Mutations in a minibinder against a viral metagenome acetyltransferase

The starting design was a 65-residue minibinder, modelled with one strand paired to the edge of a sheet in its target, an acetyltransferase from a viral metagenome, and with two helices resting nearby. All structures and binding changes described here were computed by a structure prediction model, and none was measured.

Target sequence: MTVDDVPKLRLEEPWMYERFIDCIASGAGPAYIVEEGANALCAFGALFEWGTNGACECWFNLIENRRMFNVSRILKRLILKLARQHKVTRMQAIVKCGSAVNNRFMRFFGFINETPNGMKNKMYNGETAFLYARCF

Starting design: SERQARKMSEMLREKRGQAPELVVTEELGPEGEVLVWKVEKKPDASREEAKETLQRIFREVLASN

Modelled complex:
């Protein structure tokens, strides 16, 4: 799941919960829902790669757009907590090259763009993507 | 929306006893103002049953809109 799509539309359609459900049901890793007061802010999860020593792919979905700064700080801390609790060695995410917001988030979370020239035709629509990773 | 997201959290809390395939853990943020719901499938639970349970919960969230 990328965060390039409009979050409100994703919350109102069954397919937007698909990654959350599949992540948990697969048994490949945890998923999280983050709240502040009565407001849910985001969902975040990790999918561990079978046969590796703690490598996972992460995803997140922003539910509350008005608190983007607070969400980013919470997610940064949650990433570290997940990495400690699940003994993560490598966490990665695929991000569209053209998503300025998501590229900034990945850098803020301490991820490094391992594919600076881009992965051509990586997205389903032929768009170029970056592979961001953080090692622990 | 905020209303839909709050209902998802409330339904997970309310359905905890009806979801034996899942482990749902409540955690607090650094200052105690943020609640984090961690959800995992139990190792021995059926993937298909866990998926069906989650789909049911989320259908109820969507239908309440």
């Amino acid at each position: 799941m990328t965060v390039d799509d409009v979050p409100k539309l994703r919350l109102e359609e069954p397919w937007m919960y698909e990654r959350f459900i599949d992540c948990i049901a697969s048994g490949a890793g945890p998923a999280y829902i983050v709240e502040e007061g009565a407001n849910a802010l985001c969902a975040f999860g990790a999918l561990f790669e079978w046969g590796t020593n703690g490598a996972c792919e992460c995803w997140f979905n922003l539910i509350e757009n008005r608190r983007m700064f607070n969400v980013s700080r919470i997610l940064k801390r949650l990433i570290l907590k997940l990495a400690r609790q699940h003994k993560v060695t490598r966490m990665q995410a695929i991000v569209k090259c053209g998503s300025a917001v998501n590229n900034r988030f990945m850098r803020f979370f301490g991820f490094i763009n391992e594919t600076p020239n881009g992965m051509k035709n990586k997205m389903y629509n032929g768009e170029t993507a970056f592979l961001y990773a953080r090692c622990f | 929306s905020e209303r839909q997201a709050r209902k998802m959290s409330e339904m997970l809390r309310e359905k905890r006893g009806q979801a034996p395939e899942l482990v749902v853990t409540e955690e607090l943020g650094p200052e105690g103002e943020v609640l984090v719901w961690k959800v995992e499938k139990k190792p021995d639970a059926s993937r298909e049953e866990a998926k069906e349970t989650l789909q049911r919960i989320f259908r109820e969230v969507l239908a309440s809109n």

Binder residues Leu35, Trp37 and Val39 made backbone hydrogen bonds to target Glu35, Ile33 and Ala31, respectively. The binder's second helix lay along the target helix spanning Tyr17 to Ala25, while its first helix approached the target loop around Ala38. Below, residues belong to the binder unless assigned to the target. Each trial was compared with the reference, the best design up to that point.

1. E33F+L54Q ranked far worse and was discarded. Leu54, in the second helix, had packed against target Ile21 and Ile24, whereas loop residue Glu33 had only grazed the target. The variant could not be placed reliably. Polar glutamine probably suited the isoleucine patch poorly, although the mutations were not separated.

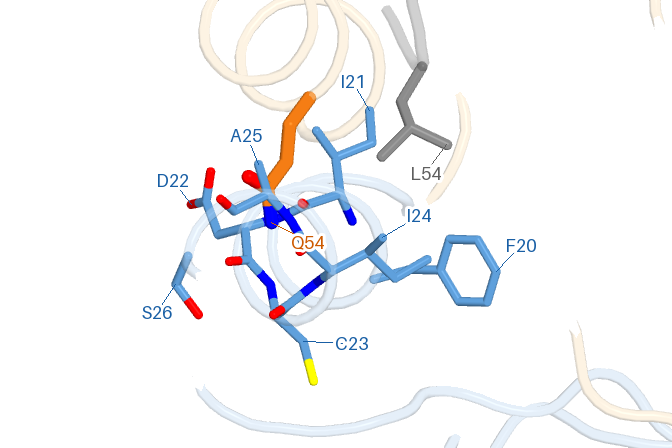
L54Q near target Ile21 and Ile24, with the variant laid onto the earlier pose (old side chain gray, new one orange, target residues blue). Each close-up shows one of several predicted models, with close polar atoms joined by dashes; the description keeps to bonds found in a majority of the models.

2. With A5V+L54W, predicted binding was weaker, and the starting design remained the reference. Ala5, in the first helix, had rested on target Ala40. The new pose was uncertain, so its contacts could not be assessed. Both replacements were hydrophobic but larger, and either may have crowded its site.

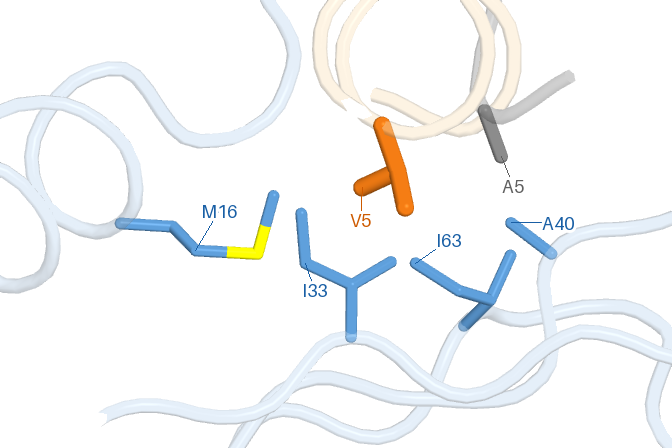
A5V beside target Met16, Ile33, Ala40 and Ile63.

3. R6Q left predicted affinity essentially unchanged and was not kept. Arg6 had leaned on target Ala38 from the first helix, and glutamine scarcely reached it. Neither that contact nor the positive charge appeared to matter much.

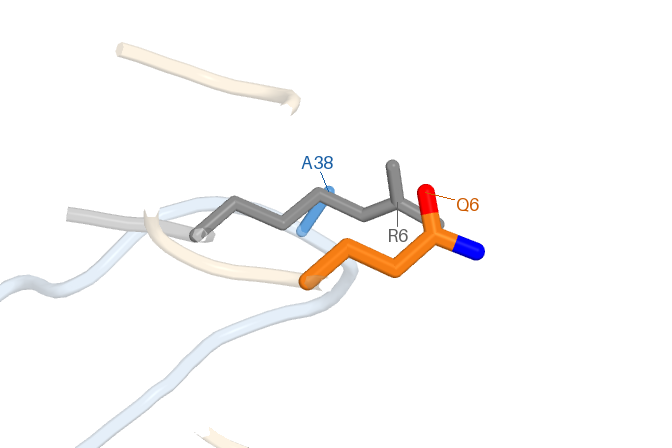
R6Q beside target Ala38.

4. L35R+V39I ranked better and became the reference. Both strand positions kept their backbone hydrogen bonds, and Ile39 packed on target Phe20 and Ile24 as valine had. Its extra carbon may have filled that hydrophobic site more fully, but the largely unchanged local contacts did not identify the cause. Elsewhere, Glu27 gained packing on target Tyr32, and Glu31 formed a salt bridge with target Arg77.

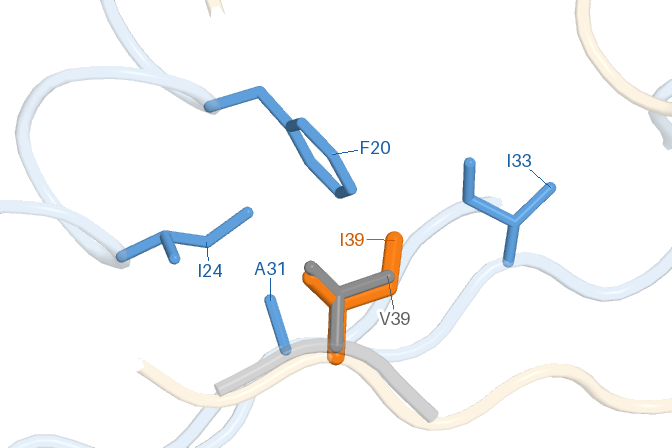
V39I among target Phe20, Ile24, Ala31 and Ile33.

5. R13E+K38R+F58Y made no clear difference to the ranking and was set aside. Charge reversal at position 13, in the first helix, removed a salt bridge to target Glu35. On the strand, Arg38 kept lysine's hydrogen bonds to target Gln85 and His86 and added another to target Tyr32. In the second helix, Tyr58 retained target Tyr17 but lost phenylalanine's packing on target Phe20 and Ile21. Gains and losses may have cancelled.

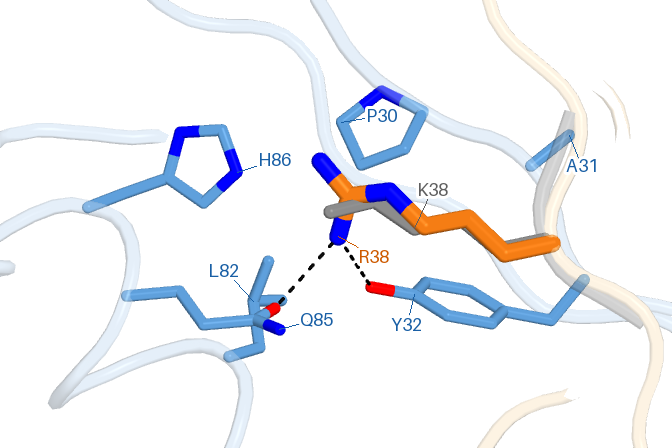
K38R near target Pro30, Tyr32, Gln85 and His86.

6. Predicted binding held steady with the loop mutations E21D+E31G, which were not retained. Position 21 had no persistent target contact in either form. Glycine removed the salt bridge from Glu31 to target Arg77, suggesting that this pairing was dispensable.

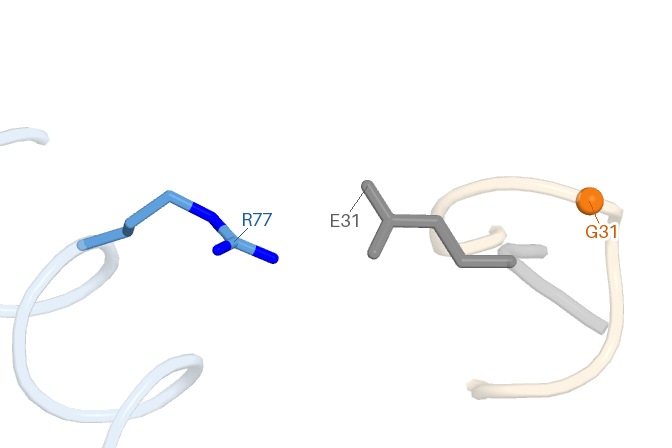
E31G opposite target Arg77.

7. R47Y ranked about level with the reference and did not replace it. Arg47, in the second helix, had hydrogen-bonded to the backbone of target Ser26. Tyrosine instead packed on target Ala25 and Ser26 and bonded to target Asp22, which lost its salt bridge with Lys51. The exchange seemed roughly even.

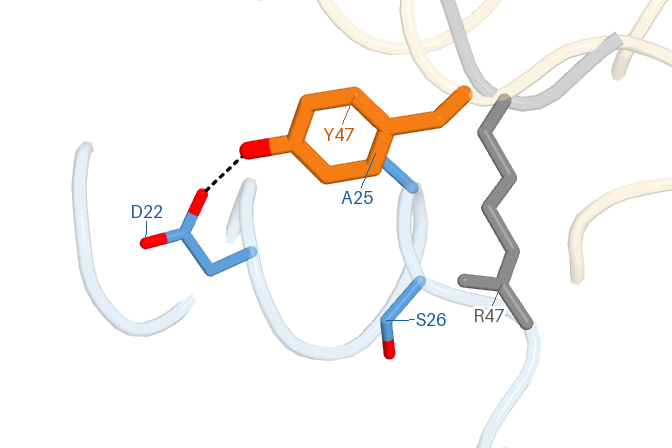
R47Y beside target Asp22, Ala25 and Ser26.

8. Predicted affinity fell sharply with S9P+E27V+V36P, and the variant was dropped. Ser9 had hydrogen-bonded to target Glu35, loop residue Glu27 had engaged target Tyr32, Lys81 and Gln85, and Val36 had packed on target Tyr32, Val34 and Leu78. No dependable pose emerged. Proline lacks a backbone amide hydrogen and restricts backbone geometry, so it plausibly disrupted the first helix, the pairing strand or both.

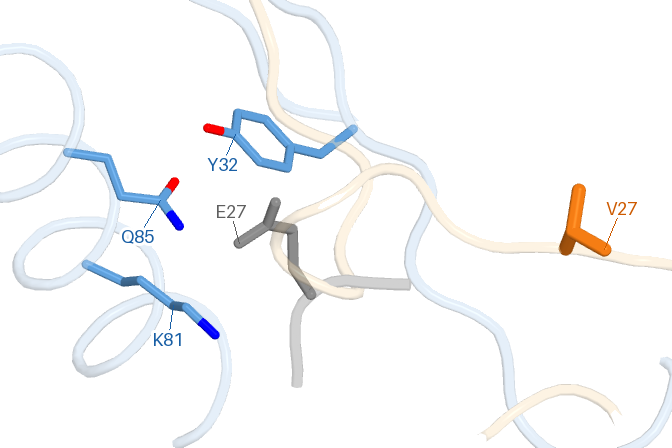
E27V near target Tyr32, Lys81 and Gln85, with the variant laid onto the earlier pose.

9. E27I+V34F+K51W produced little change in predicted binding and was not adopted. Ile27 packed on target Tyr32 and Lys81 but gave up glutamate's polar bonds. At the start of the pairing strand, Phe34 kept valine's contacts with target Glu36 and Ile74 and also reached target Asn70 and Val71. Trp51, in the second helix, traded the salt bridge with target Asp22 for packing on target Ile21 and Ala25. Added packing may have compensated for the lost charge pairs.

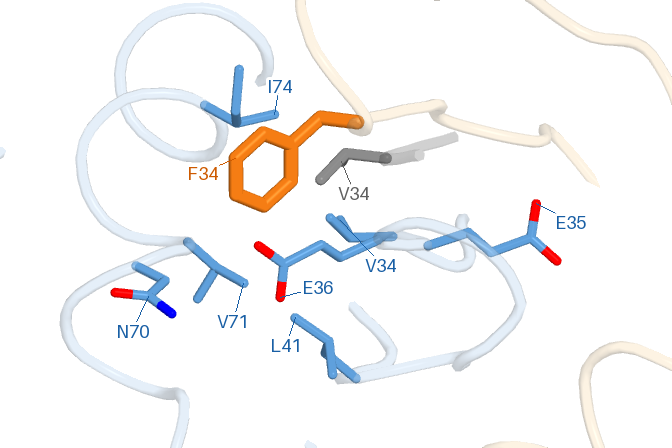
V34F near target Glu36, Asn70, Val71 and Ile74.

10. L12I+E27K+V36I ranked worse, so the reference stood. The binder shifted on the target. Ile12 packed on target Phe20, whereas leucine had only brushed target Ile33, and Ile36 kept valine's partners. Lys27 lost all of glutamate's steady contacts. Since uncharged isoleucine had been tolerated there in trial 9, repulsion from target Lys81 was a plausible contributor, though it was not isolated.

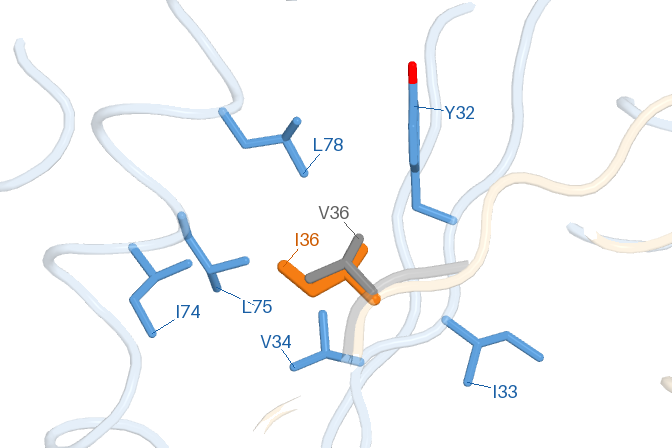
V36I against target Tyr32, Val34 and Leu78.

11. V34I alone strengthened predicted binding and was carried into the new reference. Isoleucine preserved the contacts with target Glu36 and Ile74 and extended to target Asn70. It probably filled more of the space between the target's strand and helix, while keeping the branched shape that suits a strand.

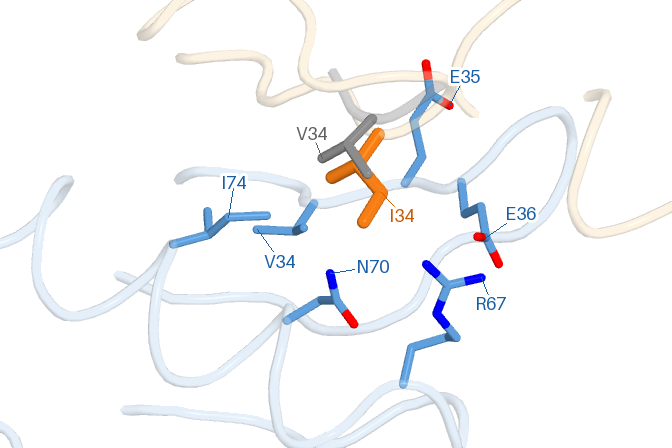
V34I near target Glu36, Arg67, Asn70 and Ile74.

12. The ranking hardly moved with M11Y+F58L, and neither mutation was kept. Position 11, in the first helix, made no lasting target contact before or after. Leu58 still touched target Tyr17 but no longer packed on target Phe20 or Ile21, with no evident net cost.

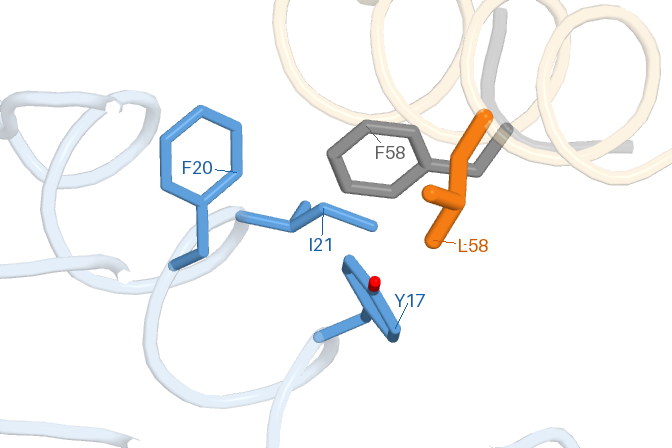
F58L facing target Tyr17, Phe20 and Ile21.

13. R6K+K38E+R47P lowered predicted affinity and was rejected. Position 6 moved its contacts from target Ala38 to Asn39. Glu38 gained a salt bridge with target Lys81 but lost lysine's packing on target Pro30 and its hydrogen bonds to target Gln85 and His86. Pro47 gave up the contacts with target Ser26 and only skimmed target Ala25. The losses at positions 38 and 47 may have outweighed the new salt bridge.

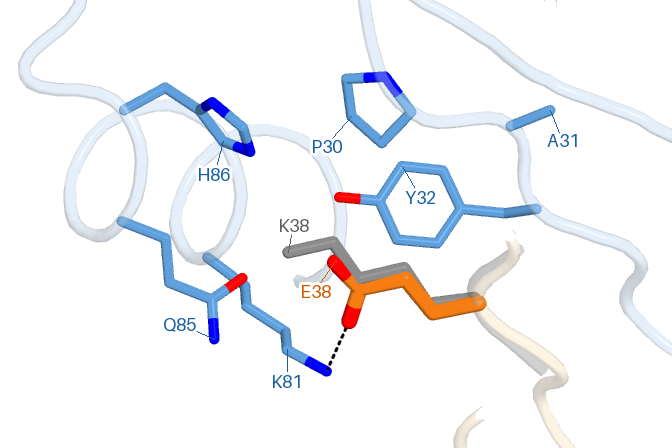
K38E near target Pro30, Tyr32, Lys81, Gln85 and His86.

14. For E31R+L54R+Q55S, predicted binding was much weaker, leaving the reference in place. Glu31 had paired with target Arg73 and Arg77; arginine packed on target Ile74 but brought a like charge close to target Arg77. Arg54 and Ser55 both lost their hold on target Ile21, position 54 also lost target Ile24, and the pose shifted. Because glycine at position 31 had been tolerated, repulsion and lost hydrophobic packing seemed likelier causes than the missing salt bridges.

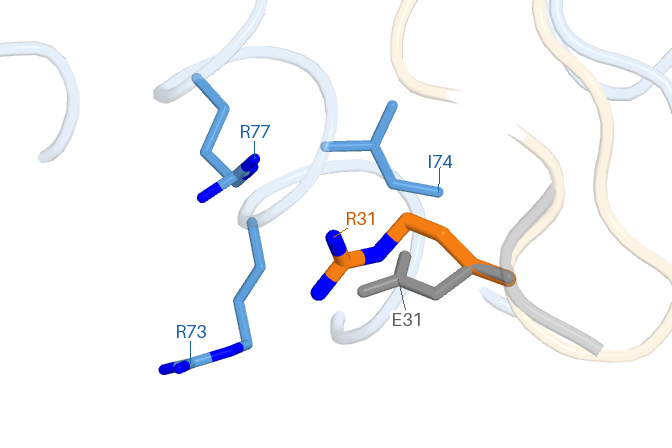
E31R beside target Arg73, Ile74 and Arg77.

15. F58L on its own ranked about the same as the reference and was not taken forward. Leucine packed on target Tyr17 and Ile21 but lacked phenylalanine's contact with target Phe20. Together with trial 12, this suggested that the position did not require an aromatic ring.

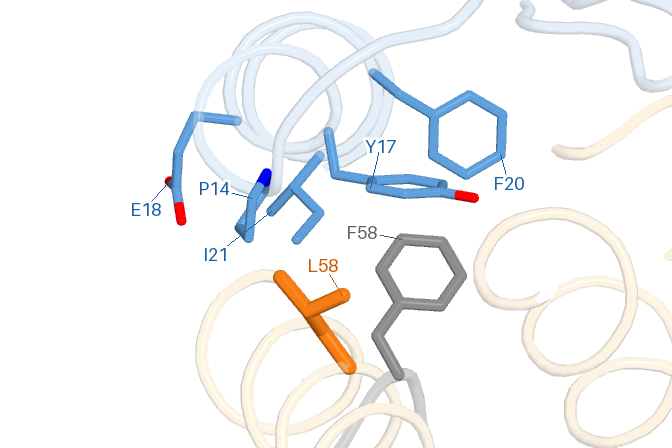
F58L near target Tyr17, Phe20 and Ile21.

16. Q4K+R13L+K41L had no appreciable effect on predicted affinity and was not retained. In the first helix, Gln4 had packed on target Glu12, whereas lysine just grazed target Ala38. Leu13 lost the salt bridge to target Glu35, as Glu13 had in trial 5. At the strand's end, Leu41 touched target Gly27 in place of Ile24 and Ala25. The lost contacts appeared to contribute little.

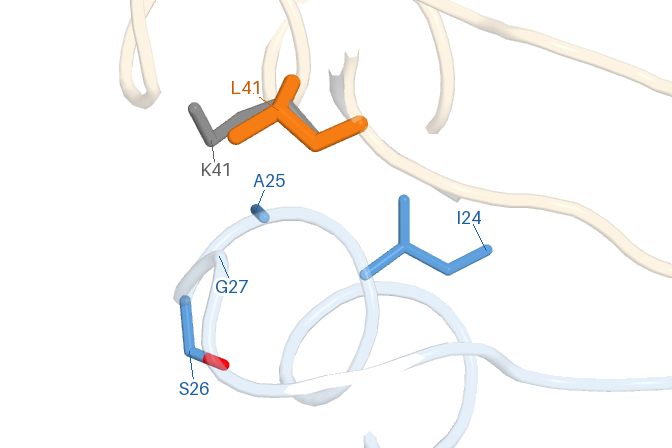
K41L beside target Ile24, Ala25, Ser26 and Gly27.

17. Q4L+K15I+Q18R ranked far better and took over as the reference. Leu4 left glutamine's partner, target Glu12, and packed on target Met16 and Ile63. Nearby, Met8 gained target Phe20 and Ile63, and Glu2 formed a backbone-mediated hydrogen bond with target Glu64. Positions 15 and 18 had no steady target contacts before or after. Leucine probably seated the first helix on a hydrophobic patch that glutamine and lysine had not engaged, although indirect effects of the other two mutations could not be excluded.

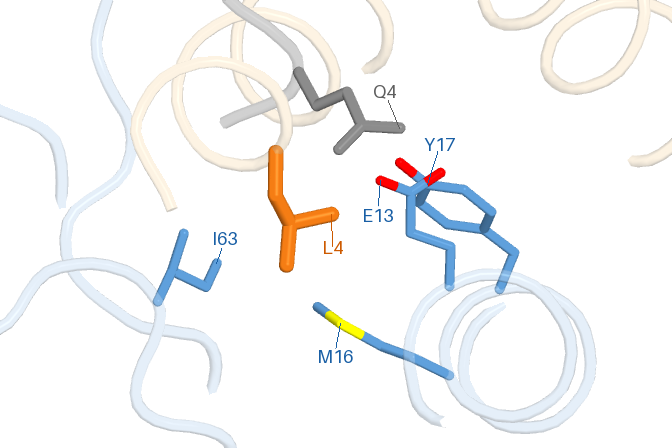
Q4L near target Met16 and Ile63, with the old binder laid onto the new pose.

18. With L62V, predicted binding stayed much the same, and the reference was kept. Valine, near the end of the second helix, packed on target Tyr17 as leucine had, while Phe58 exchanged target Phe20 for Pro14. The shorter side chain apparently sufficed.

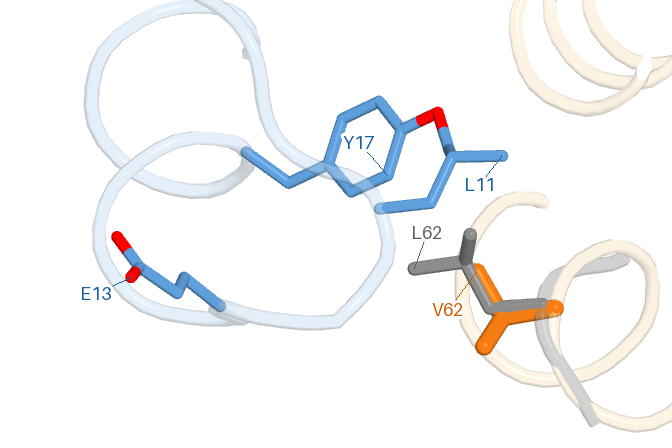
L62V near target Leu11, Glu13 and Tyr17.

The best design overall came from trial 17 and carried Q4L+K15I+Q18R+V34I+L35R+V39I. It ranked far better than the start, and its interface was predicted with confidence.

Final design: SERLARKMSEMLREIRGRAPELVVTEELGPEGEIRVWKIEKKPDASREEAKETLQRIFREVLASN

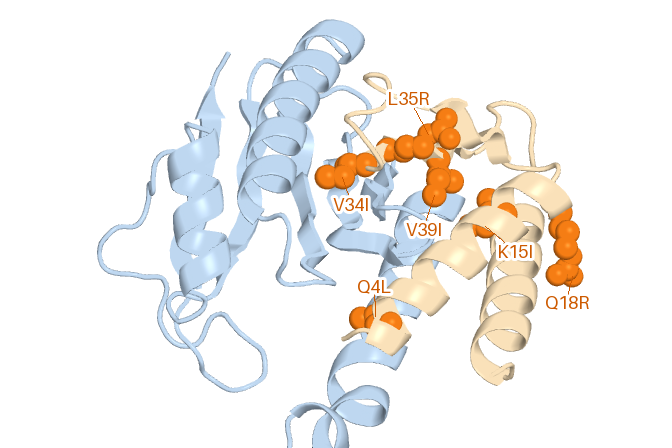
The final complex, with the target pale blue, the binder pale orange and the side chains that differ from the start as orange spheres.

The predictions favored a binder whose strand, at positions 35, 37 and 39, paired with the backbone of target Ala31 to Glu35, flanked by medium-sized hydrophobic side chains. The clearest single preference was for isoleucine over valine at position 34, against target Ile74. Ile39 on target Phe20 and Ile24, and Leu4 alongside Met8 on target Met16 and Ile63, were favored as parts of combined changes. Val36 packed on target Tyr32 and Leu78, and Leu54 on target Ile21 and Ile24. Every variant replacing either residue ranked lower, though always with other mutations present.

Positions 58 and 62 accepted smaller hydrophobic residues, and position 38 suited lysine or arginine near target Gln85 and His86. Individual salt bridges seemed expendable. Judging from combined mutations, the predictions disfavored positive charge at positions 27 and 31, facing the target's Arg73, Arg77 and Lys81, as well as polar or very bulky residues at position 54 and proline in the helices or the pairing strand.